The target is tRNA1(Val) (adenine(37)-N6)-methyltransferase from Oscillospiraceae.

Target sequence: MKAERLEPLSRDYSVIVSQSHRFNTDTILLAAFSTPRAGELCADLGTGCGAIPLIWCARAKPRKIYALEIQEEACAMARRSVEYNRLSETVKVVHGDICEIKKYGLPAGEFGTVACNPPYKIDGTGIHNPSEALRVARHETACRFEDIAKAAAHLLRFGGRFFCCMRPERLCGAMLDLRNAGLEPKRLRFVQQRPNRPPFLFLLQANRGGKAGMTVDPVLFIEGSNGFSEEMQQIYGEYTLNKGASGK

Starting nanobody, numbered sequentially along its chain: QVQLVESGGGLVQPGGSLRLSCAASGFTIRTSFMGWFRQDPGKEREFVAALGAMFSNAAYADSVKGRFTISRDNAKNTLYLQMNNPKPEDTAVYYCARLLWFFGDDPLEEADYWGQGTQVTVSS

A model of the two together, with the target as the first chain:
């Protein structure tokens, strides 16, 4: 039996998590990097436990979020989180395969913001969790990043923005897949522990129908003098502080 | 200077309980990713549990979930591992570690500071 618990995600929202369906640091960073503009239709492709949609609601005022997830157990958990936070009018969890995006009746060509945290796990580690290995293998056979890029392009309006995060060794291939789908890379940010370590993650924005020319943001450092850097504390603190006045 | 000091190990009976502590100094545990690992003699260290920074979200090895609980006390700057219903196969040296991030695929490679370890022995 998999233990579930309610994890505070922001001052206003909490998310149900389990060992198999939880969020990590990359989830938090991607959600912050991909903050929607007010009034946009948004999609989270591969939403897992539903953390990104909830963070988006805490940070912005999206019109509607479609949260797509292939695993039924994760969908059920995400729906319960949405209901718990009274966000059912804003967030709709869709049980489905990203590769079959056209099957689910989503308003194609109307989305302002689409995000995906695809699996980027690389084998060769010294420690393997069998449950994690099974999930990674299943996901790798179901959908490639090329297919994710095509699904995002199908959903996005002209000028709409796609956001993802991956390990740096995937960057060249990811940029090729995005451009082949008509999504032009526009903003790149590397994440690393400290100045003398290589980046371990990148955050990337691409725009449907965008013109060539990409901005590379200053590096996001995880570590500061005494734990998280100031920026990391701000990113995390915006979601964990609760004034008690929200009425939720 | 970063230091991690484990305590609370010892002999425990199957079905009993034991709580391990890891006192941290030189950094703030609340804004750090933390983990517990264990090692049998002659084997590699294995992941036991990890706790995310700022939030209470945790991950556990399949062999201990439902029985062990990772937590922290921010005021004391101390990480805990509550070991309920221990089994003989839980016998090991337990190590506290600071992690570079709250992992996706290899928590051992993400540890940058280690404690000296505390022995836990579960009698049969």
């Amino acid at each position: 039996m998999k233990a579930e618990r309610l994890e505070p995600l922001s001052r206003d929202y909490s998310v149900i998590v389990s060992q198999s369906h939880r969020f990590n640091t990359d989830t938090i960073l991607l959600a912050a990097f991909s903050t929607p503009r007010a009034g946009e239709l948004c999609a989270d492709l591969g939403t897992g436990c539903g953390a990104i949609p909830l963070i988006w609601c805490a940070r912005a005022k999206p019109r509607k979020i479609y949260a797509l997830e292939i695993q039924e157990e994760a969908c059920a958990m995400a729906r319960r989180s949405v209901e718990y936070n009274r966000l059912s009018e804003t967030v709709k969890v869709v049980h489905g395969d990203i590769c079959e995006i056209k099957k689910y009746g989503l308003p194609a060509g109307e989305f302002g913001t689409v995000a995906c945290n695809p699996p980027y796990k690389i084998d060769g580690t010294g420690i393997h969790n069998p449950s994690e290995a099974l999930r990674v293998a299943r996901h790798e056979t179901a959908c490639r990043f090329e297919d994710i890029a095509k699904a995002a392009a199908h959903l996005l309006r002209f000028g709409g923005r796609f956001f993802c995060c991956m390990r740096p060794e995937r960057l060249c291939g990811a940029m090729l897949d995005l451009r082949n789908a008509g999504l032009e890379p526009k903003r790149l940010r590397f994440v690393q522990q400290r100045p003398n370590r290589p980046p371990f993650l990148f955050l990337l924005q691409a725009n449907r129908g965008g013109k060539a020319g990409m901005t590379v943001d200053p590096v996001l450092f995880i570590e500061g003098s005494n734990g998280f850097s100031e920026e990391m504390q701000q990113i995390y603190g915006e979601y964990t502080l609760n004034k008690g006045a929200s009425g939720k | 200077q970063v230091q991690l000091v484990e305590s609370g190990g010892g002999l425990v009976q199957p079905g009993g309980s034991l709580r391990l502590s890891c006192a941290a100094s030189g950094f703030t545990i609340r804004t750090s990713f933390m983990g517990w690992f264990r090692q049998d003699p002659g084997k590699e260290r294995e992941f036991v549990a990890a706790l995310g920074a700022m939030f209470s979200n945790a991950a556990y090895a399949d062999s201990v979930k439902g029985r062990f609980t990772i937590s922290r006390d921010n005021a004391k700057n101390t990480l805990y591992l509550q070991m309920n219903n221990p089994k003989p196969e839980d016998t090991a040296v337990y190590y506290c570690a600071r992690l570079l991030w709250f992992f996706g695929d290899d928590p051992l490679e993400e540890a940058d500071y280690w404690g000296q370890g505390t022995q836990v022995t579960v009698s049969s």

All structures here were modeled rather than measured, so every effect on binding should be read as a prediction.

The first step made S32E, F55K, N57W and D106H in the starting nanobody. In CDR2, Phe55 had nestled among target Pro8, Leu9, Phe23, Ile28, Tyr236 and Thr240, while Asn57 hydrogen-bonded to target Glu7 and Phe23. Binder Ser32 and Asp106 made only glancing contact. With these mutations, the binder was predicted to bind less avidly than its parent, the best design so far. No reliable pose emerged, and the parent was kept. Placing a charge in a largely hydrophobic pocket was one plausible cost.

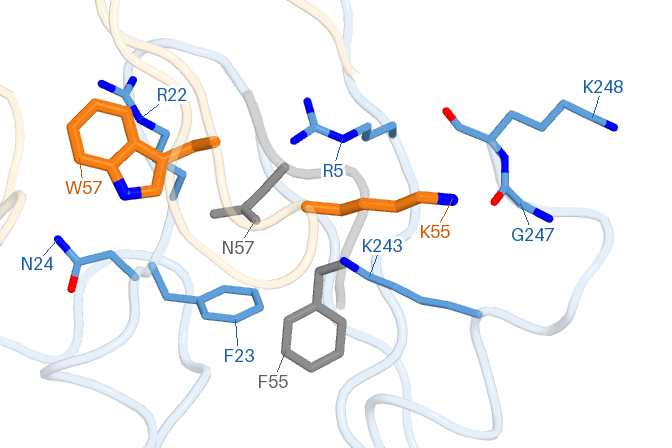
F55K and N57W near target Arg22, Phe23 and Asn24, with old side chains gray, new ones orange and target residues blue. Each close-up shows one of several predicted models, with close polar atoms joined by dashes; only those that persist from model to model count as bonds in the text.

The second step changed CDR3 with W101Y, F103M, G104N and D105E. Binder Trp101 had rested on target Phe200, and the other residues had only skimmed the surface. There was reason to expect stronger binding, and the variant became the parent. Its Tyr101 kept the Phe200 contact, while Met103 lay against target Tyr120 and Phe200 and hydrogen-bonded through its backbone to target Asn24. Flexible methionine may have fitted better than a rigid ring, though its contribution was not isolated.

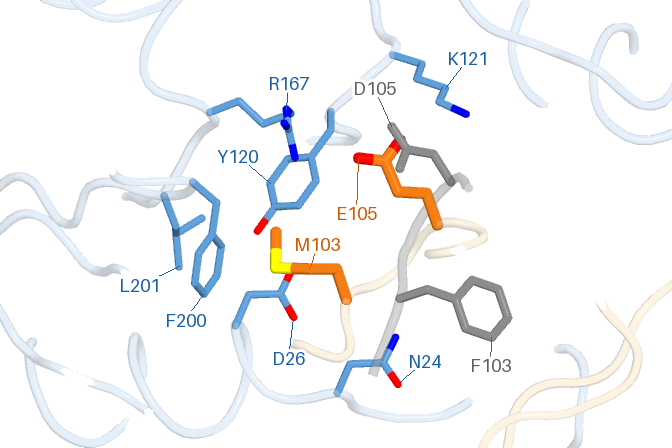
F103M and D105E near target Asn24, Tyr120, Arg167 and Phe200.

Next came T31Y, S32T and Y101R. In CDR1, Thr31 had leaned on target Phe228 and shared a backbone hydrogen bond with it, and Ser32 had grazed target Gly227. Binder Tyr101 had touched target Phe200. What these mutations did, in the prediction, was reduce binding, so they were dropped. The variant could not be placed confidently, leaving crowding at position 31 and the new charge at 101 as conjectures.

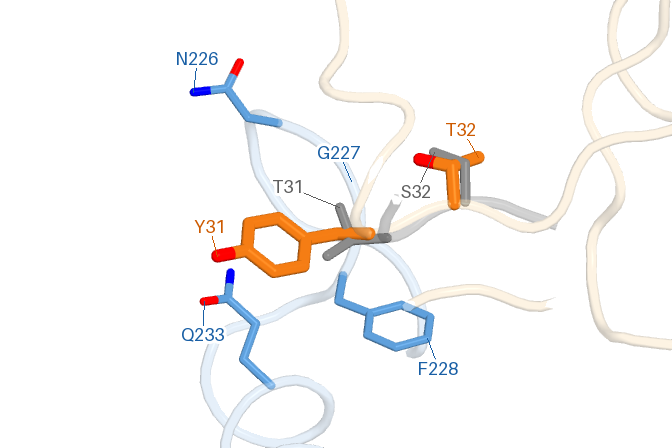
T31Y and S32T near target Asn226, Gly227, Phe228 and Gln233.

The fourth step introduced L100R, E110Q and D112Y in CDR3. Leu100 had contacted target Gln193. Binder Glu110 and Asp112 had formed salt bridges with target Arg197 and Arg194, respectively, with Asp112 also close to the like charge of target Glu223. Predicted affinity went up sharply, and all three mutations were carried forward. Binder Arg100 hydrogen-bonded to Gln193 despite the nearby charge of Arg197, Tyr112 hydrogen-bonded to Glu223, and Gln110 had no lasting contact. The new hydrogen bonds and relief of acid–acid repulsion apparently outweighed the lost salt bridges.

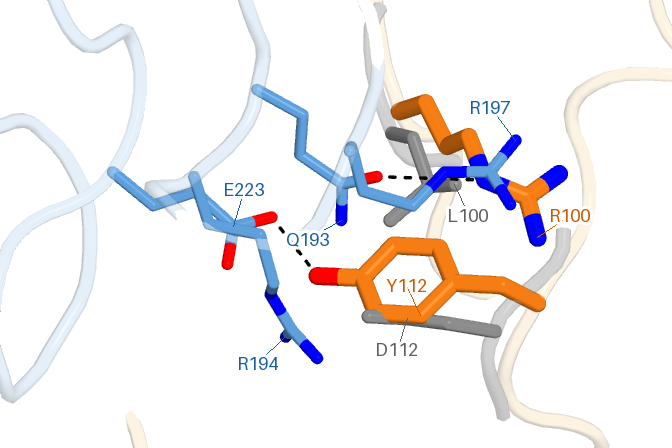
L100R and D112Y near target Gln193, Arg194, Arg197 and Glu223.

The fifth step restored two original residues with Y101W and E105D. In the parent, Tyr101 touched target Phe200 and hydrogen-bonded to target Arg167, which also formed a salt bridge with binder Glu105. Swapping these in gave a much weaker predicted binder, and the parent stayed. Asp105 kept the salt bridge. Trp101 reached target Thr25, Phe200 and Leu201 but lost the hydrogen bond, and binder Arg100 lost its own to target Gln193. The larger ring may have unsettled the loop.

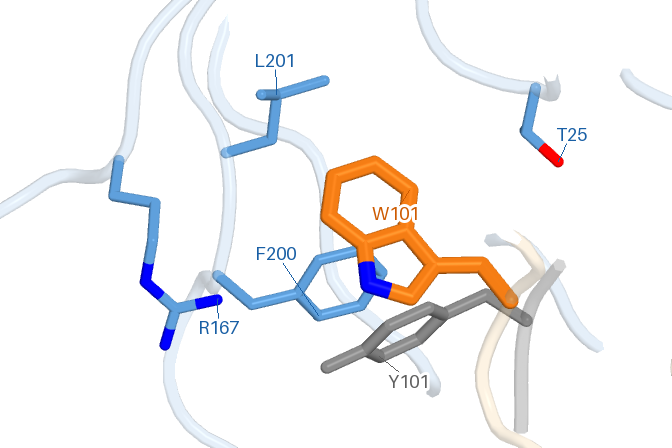
Y101W near target Thr25, Arg167, Phe200 and Leu201.

The sixth step combined F27T, S32Y and F55N. In CDR1, Phe27 had lain against target Asn226, with Ser32 just brushing it. Binder Phe55 had filled the pocket lined by target Leu9, Phe23, Ile28 and Tyr236. Against the parent, the variant was predicted to bind far more weakly and was set aside. No dependable pose was found, although a small polar amide would presumably replace the buried phenyl ring poorly.

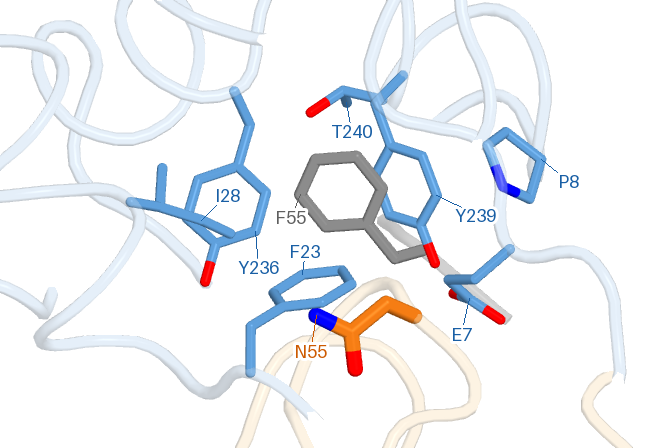
F55N near target Pro8, Phe23, Ile28 and Tyr236.

The seventh step made F27G, T31S, F33G and F55V. Binder Phe27 had touched target Asn226, binder Thr31 and Phe33 had both met target Phe228, and binder Phe55 had occupied its pocket. With these mutations, the binder was expected to bind far less avidly, and none was retained. Its position on the target was uncertain. Removing so many aromatic rings probably sacrificed nonpolar surface, and the glycines may have loosened CDR1.

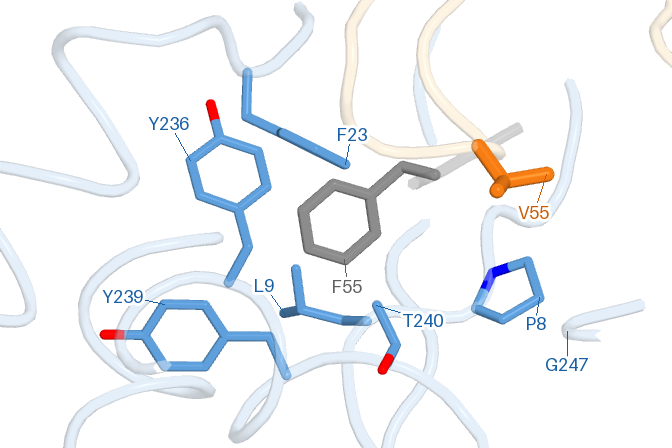
F55V, with the variant laid onto the parent's pose, near target Pro8, Leu9, Phe23 and Tyr236.

T31V, Y101Q and N104K followed. Binder Thr31 had hydrogen-bonded to the backbone of target Phe228, binder Tyr101 had engaged target Arg167 and Phe200, and binder Asn104 had hydrogen-bonded to target Arg22 and Asn24. There was reason to expect much weaker binding, so the parent stood. Val31 kept the backbone pairing but lacked threonine's hydroxyl bond, Gln101 touched Phe200 without bonding to Arg167, and Lys104 formed a salt bridge with target Asp26. That ion pair seemingly could not offset the lost hydrogen bonds, including binder Arg100's to target Gln193.

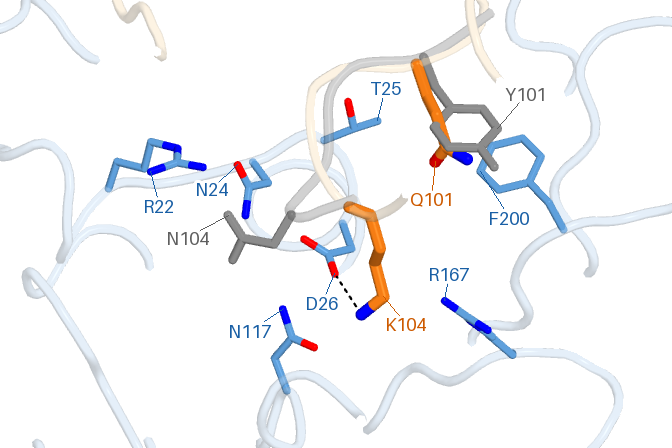
N104K and Y101Q near target Arg22, Asn24, Asp26, Arg167 and Phe200.

The ninth step brought A58V, Y101S and Y113F. Binder Ala58 had only grazed target Arg22, binder Tyr113 had no persistent contact, and binder Tyr101 had bridged target Arg167 and Phe200. The modeled effect was a large reduction in binding, and the variant was discarded. Ser101 touched target Thr25 instead of either former partner, and binder Arg100 again lost its bond to target Gln193. Since the other mutated positions remained peripheral, the shortened side chain at 101 was the likeliest cause.

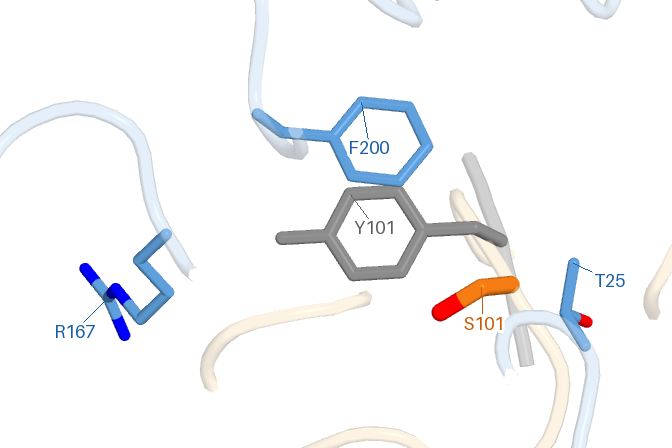
Y101S near target Thr25, Arg167 and Phe200.

The tenth step paired F33H with Y112D. Binder Phe33 had rested on target Phe228, and binder Tyr112 had hydrogen-bonded to target Glu223. Predicted affinity fell steeply, leaving the parent in place. His33 kept the Phe228 contact and added a hydrogen bond to target Thr25. Asp112 regained its salt bridge with target Arg194 but again sat near Glu223, while binder Arg100 lost its bond to target Gln193. Renewed repulsion may have contributed, as may the more polar ring at 33.

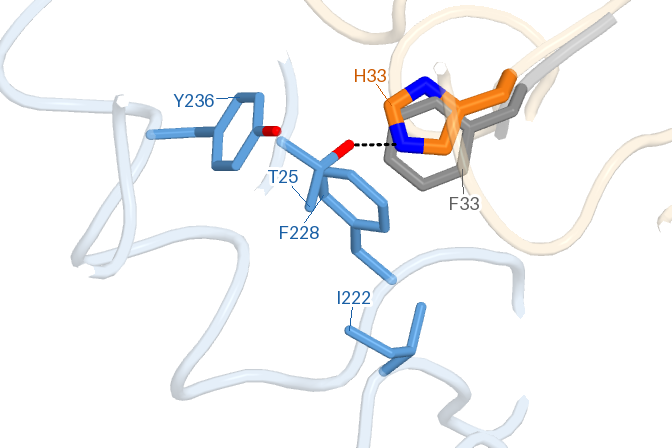
F33H near target Thr25, Ile222, Phe228 and Tyr236.

R100L and M103F then restored another pair of original residues. Binder Arg100 had hydrogen-bonded to target Gln193, and binder Met103 had spread across target Thr25, Asp26 and Phe200. With these swapped in, the binder ended up much weaker in the prediction, and the parent was retained. Leu100 still touched Gln193 but could offer no side-chain hydrogen bond, and Phe103 kept only Asp26. Either loss could have mattered.

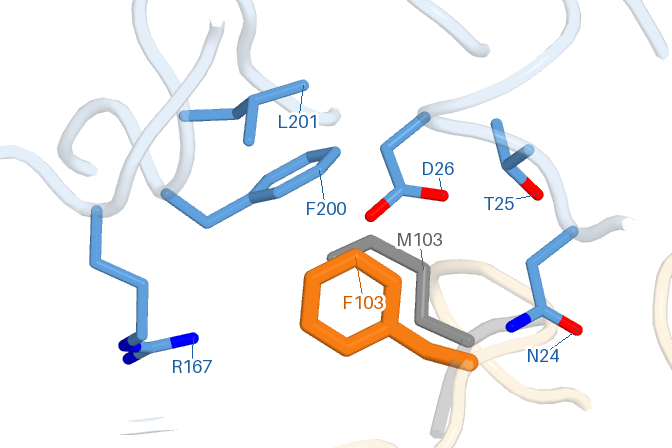
M103F near target Thr25, Asp26 and Phe200.

The twelfth step made G52S in CDR2 and P107W in CDR3, where neither old residue had held a stable target contact. Compared with the parent, the variant was predicted to bind more tightly, and it took the parent's place. Its Ser52 and Trp107 only brushed target Tyr236 and Arg22, respectively, too little to explain the gain. The effect may have come through loop shape, since binder Phe33, Tyr101 and Phe102 gained contacts with target Tyr236, Thr25 and Asn24, in that order.

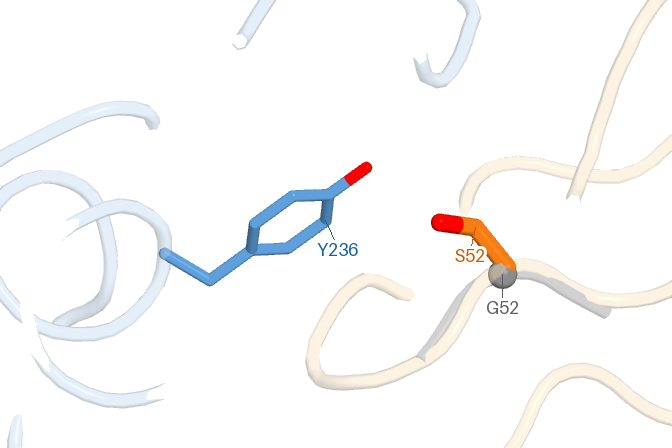
G52S near target Tyr236.

The thirteenth step introduced F33P, R100L and F102H. Binder Phe33 had contacted target Phe228 and Tyr236, and binder Arg100 had bonded to target Gln193. Binder Phe102 had lain along target Arg22 and Asn24, its backbone hydrogen-bonded to target Thr25. With these mutations, the binder was predicted to bind far less avidly, and they were not kept. The pose shifted: Pro33 lost touch with the target, His102 only skimmed target Arg167 and Phe200, and Leu100 made contact without hydrogen bonding. Binder Thr31 also lost its bonds to Phe228, suggesting that the disruption spread beyond the mutated sites.

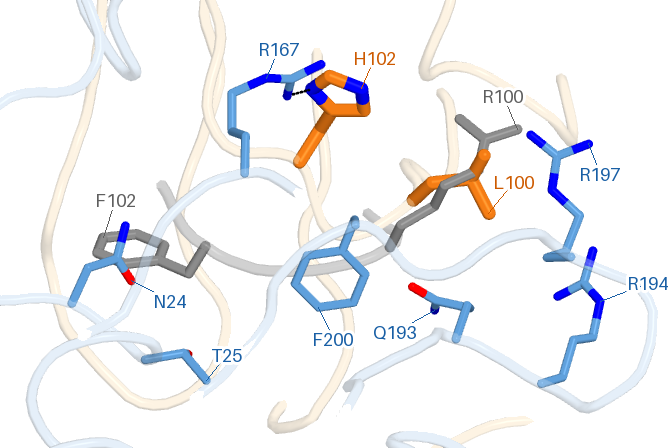
R100L and F102H near target Asn24, Thr25, Gln193, Arg197 and Phe200.

F55W, R98Q and F102H came next. Binder Phe55 had sat in its pocket, binder Arg98 had formed a salt bridge with target Glu223, and binder Phe102 had been anchored along target Arg22, Asn24 and Thr25. There was reason to expect much weaker binding, and the parent remained. Modeling gave no trustworthy pose. Tryptophan may have overfilled the pocket, but removing the charge at 98 or the phenyl ring at 102 could equally have been responsible.

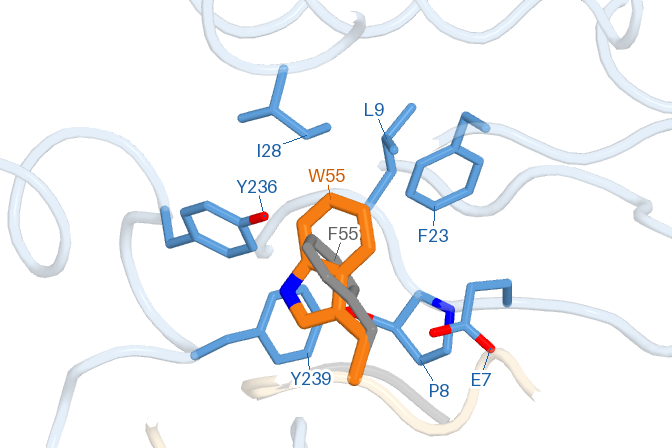
F55W near target Pro8, Leu9, Phe23, Ile28 and Tyr236.

The fifteenth step made N104Q and D106S. Binder Asn104 had hydrogen-bonded to target Arg22, whereas binder Asp106 had no regular partner. What these mutations did, as modeled, was leave binding about as it was, so the parent was kept. Gln104 and Ser106 made only light contacts, including with target Tyr120. The bond to Arg22 therefore appeared dispensable in this combination.

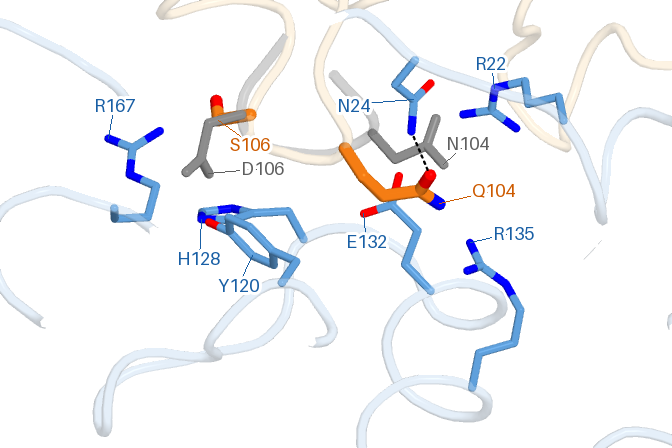
N104Q and D106S near target Arg22, Asn24 and Tyr120.

The sixteenth step combined R30K, T31S and N104L. Binder Arg30 had no settled contact, while binder Thr31 and Asn104 had hydrogen-bonded to target Phe228 and Arg22, respectively. Predicted affinity went down, and the variant was dropped. Lys30 stayed uninvolved, Ser31 preserved threonine's interactions, and Leu104 lay against target Asn24. Because losing the Arg22 bond had been tolerated before, the contacts did not clearly explain the decline, though leucine may have suited these polar surroundings poorly.

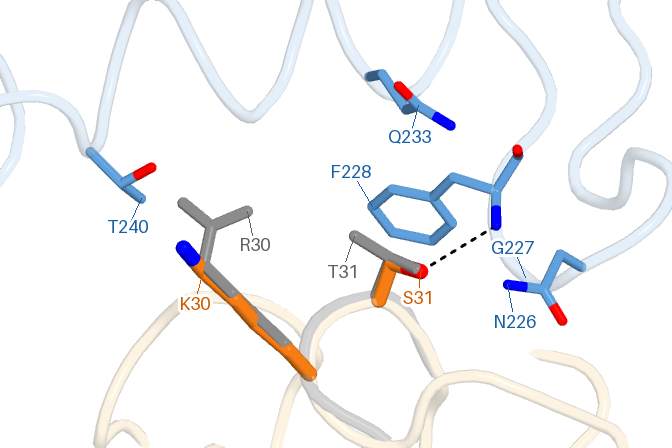
T31S and R30K near target Asn226, Gly227 and Phe228.

The best design came from the twelfth step and carried G52S, L100R, W101Y, F103M, G104N, D105E, P107W, E110Q and D112Y. Its modeled interface was confident, and it was predicted to bind far more strongly than the starting nanobody.

Final sequence: QVQLVESGGGLVQPGGSLRLSCAASGFTIRTSFMGWFRQDPGKEREFVAALSAMFSNAAYADSVKGRFTISRDNAKNTLYLQMNNPKPEDTAVYYCARLRYFMNEDWLEQAYYWGQGTQVTVSS

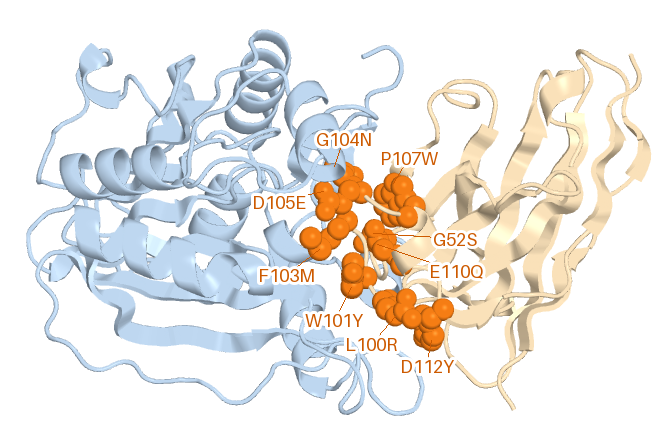
The whole final complex, with the target pale blue, the binder pale orange and side chains that differ from the start shown as orange spheres.

The predictions favored hydrophobic anchors bordered by well-matched polar groups, though every mutation was judged in company with others. Binder Phe55 filled the pocket formed by target Pro8, Leu9, Phe23, Ile28 and Tyr236, and no variant with a charged, polar, smaller or larger residue there gave a confident pose. Target Phe228 and Tyr236 were covered by binder Phe33 and Met54, with the small hydroxyl-bearing Thr31 bonded to the backbone of Phe228.

In CDR3, the predictions favored tyrosine at 101 and flexible methionine at 103 against target Phe200, and phenylalanine at 102 along target Arg22 to Thr25. The preferred polar partners were binder Arg100 for target Gln193, binder Arg98 and Tyr112 for target Glu223, and an acid at binder position 105 for target Arg167. Position 104 accepted either amide, while Ser52 and Trp107 seemed to help the binder indirectly. The changes to avoid, on these predictions, were replacing the aromatic anchors, returning an acid to position 112, and giving up Arg100's hydrogen bond, whose loss accompanied many of the steepest declines.